# Antibody replacements against a DUF3168 protein

The target is a DUF3168 domain-containing protein from Actinomycetes: MNTAREPFAHDAVLVLDPDGDENAPGGAITVALCGSWTHEPPCPLAPHHTRVHRHGSEVVLRLLFAADPADEPRVRRLVDDVLARGWGDTPEGSRTTWQLIESGPSPVDFAEQDHAQRLTRS

The starting antibody Fv, numbered sequentially along each chain: VH: QVQLVQSGGEVKKPGASVKVSCKASGYTLTRDYISWVRQAPGQGLEWMGWILAYDGDTKYAQKVQGRVSMTIDTHTSTANMELRSLRSDDTAVYYCAKAVLNLETMSLISDMGVWGQGTTVTVSS VL: DVVMTQSPLSLPVTLGQPASISCRSSQSLLHSDGFNYLSWFQQRPGQSPRRLIYKASYQSSGVPDRFSGSGSGTDFTLKISRVEAEDVGVYYCMQSLQAPYTFGGGTKVEIK

All structures and binding changes here are computed predictions, not laboratory measurements.

## Heavy G26S + S110K

Heavy G26 grazes target Q99, while heavy S110 hydrogen-bonds to target E102. Our model suggests that G26S + S110K severely hinders recognition, leaving no reliable pose. Lysine complements glutamate in charge, but may be too long for this spot.

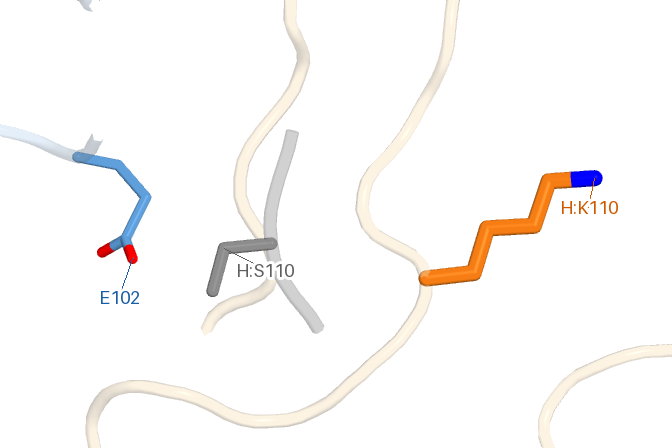
Heavy S110K on the earlier pose near target E102, with the old side chain gray, the new orange and the target blue. Here and below, any dashes link polar atoms that lie close in one sampled model; the text counts only contacts that most of the models share.

## Heavy V100S + heavy S107Y + light Y54N

Heavy V100 rests against target E102, and heavy S107 brushes target P107. Light Y54 contacts target G104 and P105 and hydrogen-bonds to the S103 backbone. With these replacements, predicted association improves, and all three are kept.

Heavy S100 now hydrogen-bonds to target E102, and heavy Y107 lies against target P107 and D109. A hydroxyl for the carboxylate and a ring for the proline probably outweigh the bond lost at light 54.

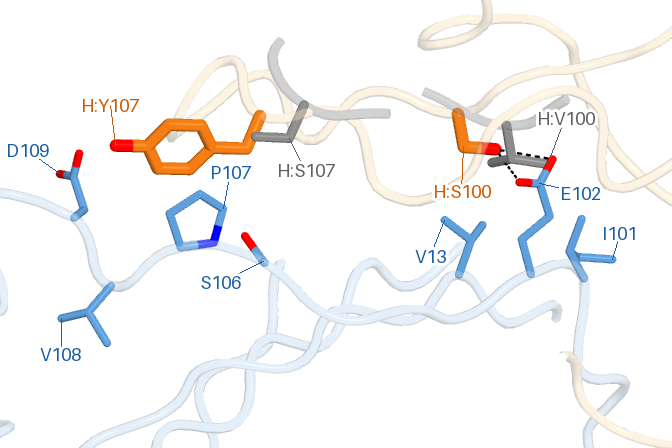
Heavy V100S + S107Y with target E102, P107 and D109.

## Heavy R31Y + light K55I

Heavy R31 hydrogen-bonds to target H55 and touches V60; light K55 bonds to the backbone of target P105. Once both are replaced, the predicted interaction weakens sharply. The pose is uncertain, but losing long, flexible hydrogen-bond donors is a plausible cause.

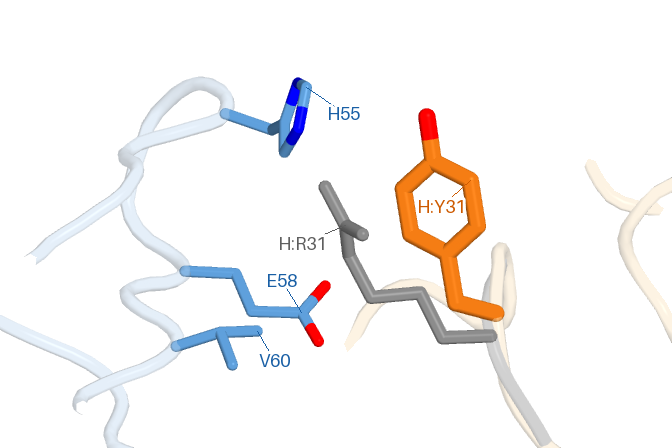
Heavy R31Y on the earlier pose, beside target H55, E58 and V60.

## Heavy Y107V + light Y58I

Heavy Y107 covers target P107 and D109. Light Y58 hydrogen-bonds to target E72 and leans on R76 and P105. Introduced together, these replacements are a major predicted setback, and the antibody cannot be placed with confidence. Branched aliphatic side chains presumably lack the reach and hydroxyl that tyrosine offers.

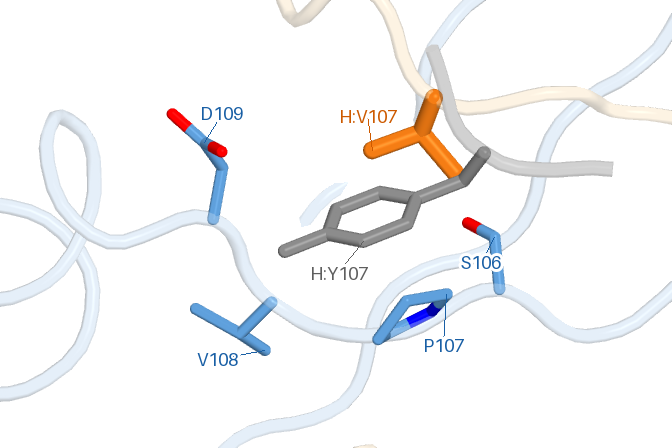
Heavy Y107V beside target S106 through D109.

## Heavy E104N + Y107S + L108P

Heavy E104 forms a salt bridge with target R51 and a hydrogen bond with H53. Heavy Y107 meets target P107 and D109, and heavy L108 skims target P105. This candidate renders the binder less sticky in the model.

Heavy N104 only grazes target H53, and the other two positions make no lasting contact. The lost charge pair and ring packing could each contribute.

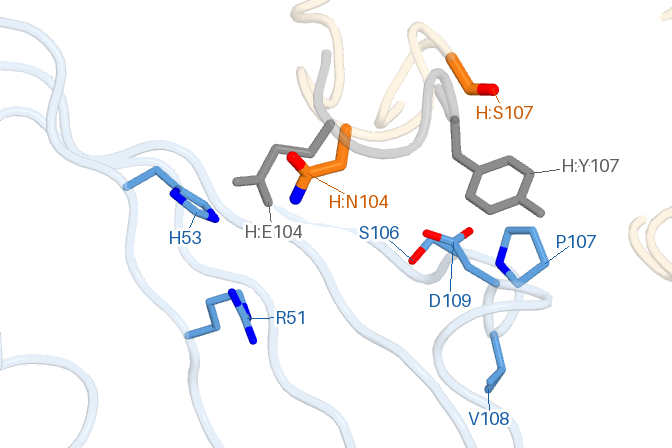
Heavy E104N + Y107S with target R51, H53, P107 and D109.

## Light F35N + Y58L

Light F35 lies along target P105, S106 and P107, while light Y58 engages target E72, R76 and P105. With F35N + Y58L present, the binder's hold is expected to loosen greatly. No dependable pose emerges, perhaps because this proline-rich stretch needs aromatic partners.

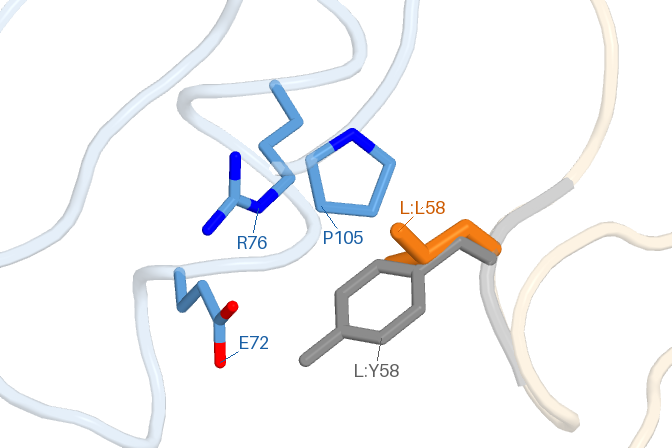
Light Y58L on the earlier pose, with target E72, R76 and P105.

## Heavy T30I + Y33I + M112L

Heavy T30 hydrogen-bonds to target E58; heavy Y33 and M112 have no consistent target partner. Our model suggests that T30I + Y33I + M112L enhances recognition, making this the best design so far.

Heavy I30 settles against target H55, which loses its hydrogen bond to heavy R31. Heavy Y27 and T105 gain contacts with target E58 and D109, respectively. Added packing may explain the gain, though the other two replacements could act indirectly.

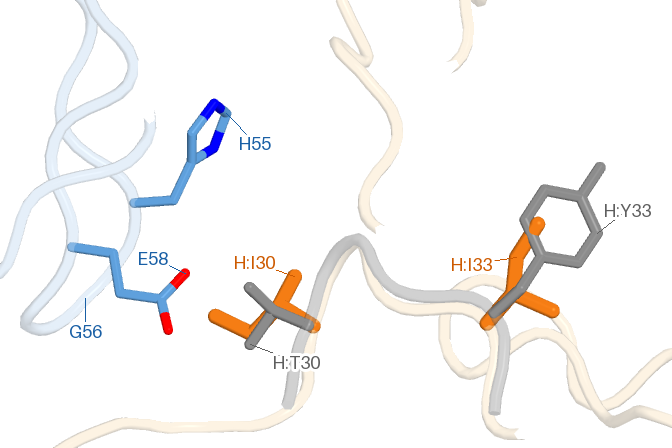
Heavy T30I + Y33I with target H55, G56 and E58.

## Heavy S110T + light F35Y

Heavy S110 bonds to target E102, and light F35 covers target P105 through P107. Once these conservative replacements are introduced, the predicted interaction weakens drastically, with no trustworthy pose. One site or both may lack room for even an added methyl or hydroxyl.

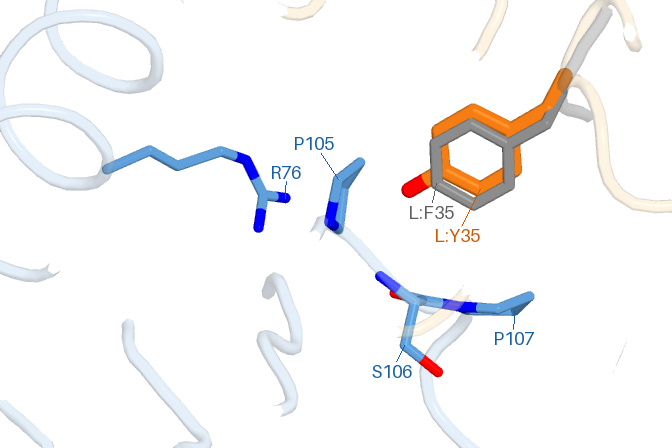
Light F35Y on the earlier pose, near target R76 and P105 through P107.

## Heavy L52I + light N54Y

Heavy L52 makes no sustained target contact, and light N54 just reaches target P105. Introduced into this binder, the pair is a predicted improvement and is carried forward.

Heavy I52 still has no steady partner, and the restored light Y54 only brushes target P105. Heavy N102 loses its packing against target D11. These contacts do not explain the gain.

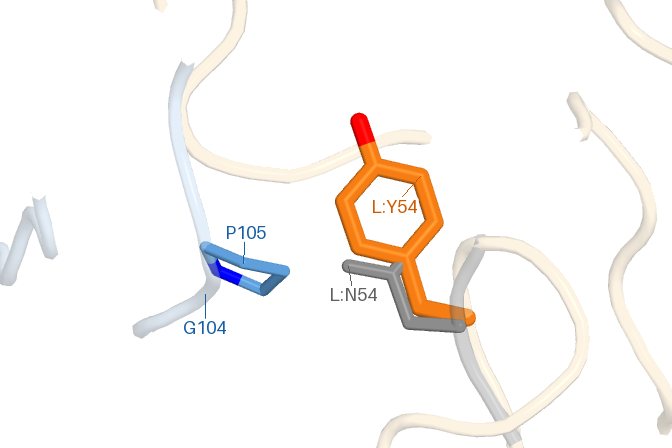
Light N54Y beside target G104 and P105.

## Heavy T105G + S110Y

Heavy T105 sits against target R62 and D109, and heavy S110 bonds to target E102. In the model, T105G + S110Y makes the binder far less sticky, and its placement becomes uncertain. Glycine may cost packing and slacken the loop, while tyrosine may crowd the glutamate.

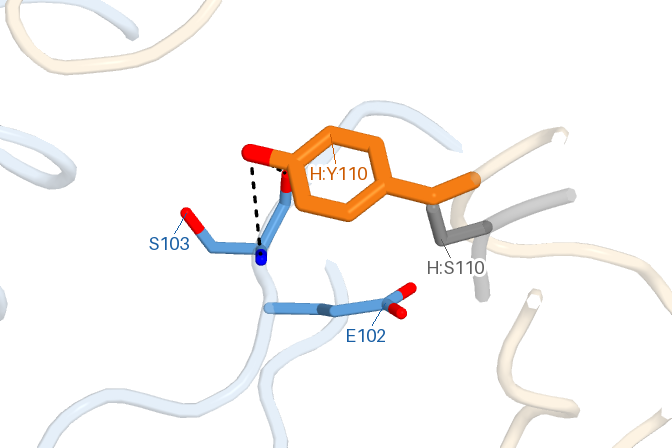
Heavy S110Y with target E102 and S103.

## Heavy S100Y + I109M + S110T

Both heavy serines hydrogen-bond to target E102, while heavy I109 nestles among target D11, V13, V60 and S103. Given these replacements, the binder's hold is predicted to loosen markedly.

The pose shifts. Heavy Y100 touches target V13 and E102, heavy M109 touches target E102 and S103, and heavy T110 has no stable contact. Surrounding a carboxylate with bulk while removing its hydrogen bonds is probably costly.

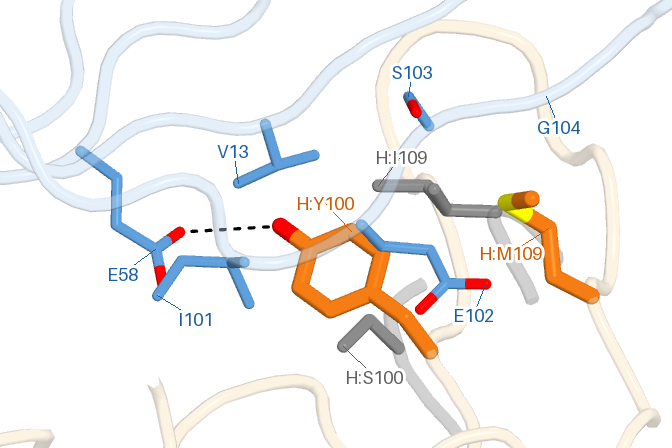
Heavy S100Y + I109M near target V13, E102 and S103, with the old binder laid onto the new pose.

## Heavy R31D + S100G + S110N

Heavy R31 forms a salt bridge with target E58 and touches V60; the two heavy serines bond to target E102. Our model suggests that this candidate strongly hinders recognition.

In a shifted pose, heavy D31 puts its negative charge near target E58. Heavy N110 still bonds to target E102, but heavy G100 hardly reaches it. Repulsion and the missing hydroxyl at heavy 100 are likely contributors.

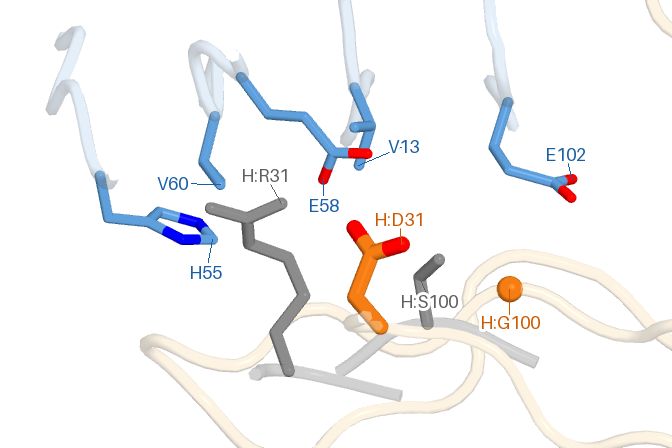
Heavy R31D + S100G with target E58, V60 and E102.

## Heavy R31Y + S100H + I109Y

Heavy R31 pairs with target E58, heavy S100 bonds to target E102, and heavy I109 contacts the target strands around V13. With all three replaced, predicted association deteriorates steeply. No convincing pose remains to inspect, but the rings may fit poorly, and tyrosine cannot form the salt bridge.

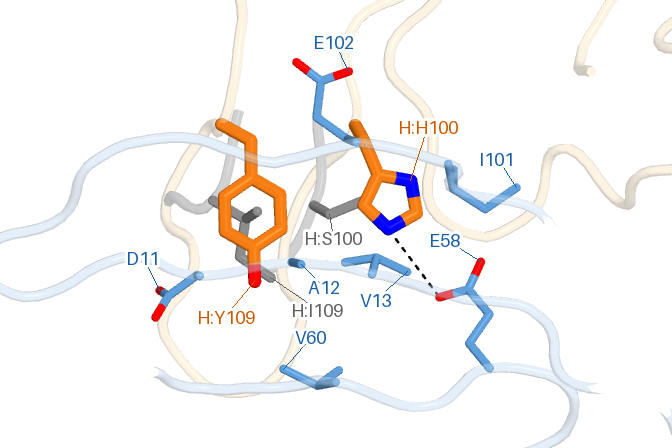
Heavy S100H + I109Y with target D11, V13, V60 and E102.

## Heavy T105V + Y107L

Heavy T105 contacts target R62 and D109, and heavy Y107 spans target P107 and D109. Once T105V + Y107L is introduced, the modelled interaction weakens greatly.

Valine keeps threonine's partners, while leucine retains only target P107. The contact changes look modest for such a drop; purely nonpolar side chains may suit this charged patch poorly.

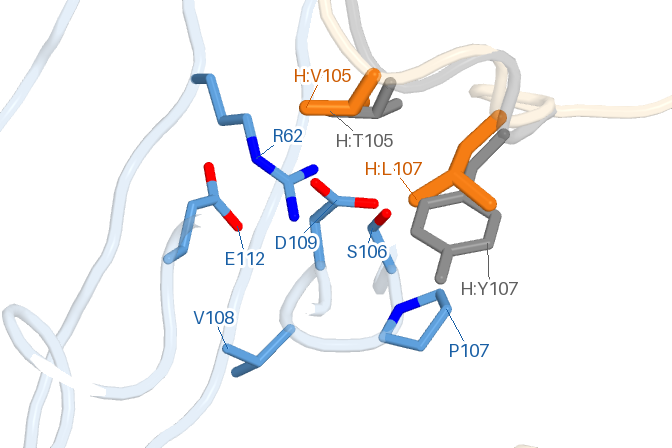
Heavy T105V + Y107L with target R62, P107 and D109.

## Heavy D55N + V114K

Heavy D55 has no regular target contact, and heavy V114 rests against target E102. Introduced together, D55N + V114K is an improvement for predicted binding and is kept.

Heavy K114 lies against target I101, with no salt bridge evident. Both replacements make the antibody's charge more positive, which may suit this acidic surface, though neither is tested alone.

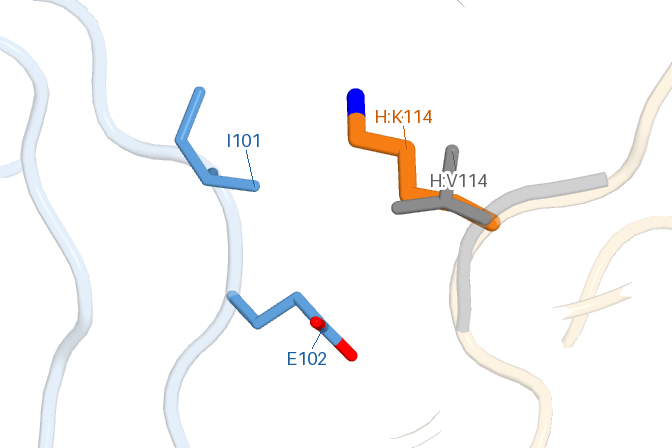
Heavy V114K beside target I101 and E102.

## The final design and what the target favors

The best design overall: VH: QVQLVQSGGEVKKPGASVKVSCKASGYTLIRDIISWVRQAPGQGLEWMGWIIAYNGDTKYAQKVQGRVSMTIDTHTSTANMELRSLRSDDTAVYYCAKASLNLETMYLISDLGKWGQGTTVTVSS VL: DVVMTQSPLSLPVTLGQPASISCRSSQSLLHSDGFNYLSWFQQRPGQSPRRLIYKASYQSSGVPDRFSGSGSGTDFTLKISRVEAEDVGVYYCMQSLQAPYTFGGGTKVEIK

It carries heavy T30I + Y33I + L52I + D55N + V100S + S107Y + M112L + V114K with the original light chain, and is predicted to bind far better than the start, in a confidently modelled pose.

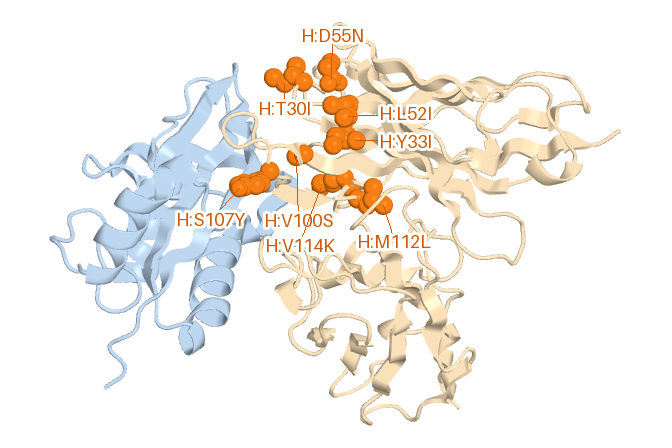
The final complex, with the target pale blue, the binder pale orange and changed side chains as orange spheres.

Because replacements always come in groups, each position's preference is an inference. The predictions favor small hydrogen-bonding serines at heavy 100 and 110 around target E102, which also pairs with heavy K98. They favor complementary charges, heavy R31 for target E58 and heavy E104 for target R51, and a polar threonine at heavy 105. Isoleucines at heavy 30 and 109 suit the target's strands, while aromatic heavy Y107, light F35 and light Y58 cover target P105 through P107, with light K55 bonding to the backbone.

The predictions disfavor anything larger than serine at heavy 110, rings at heavy 100, an acid facing target E58, and giving up the aromatics around the target's prolines.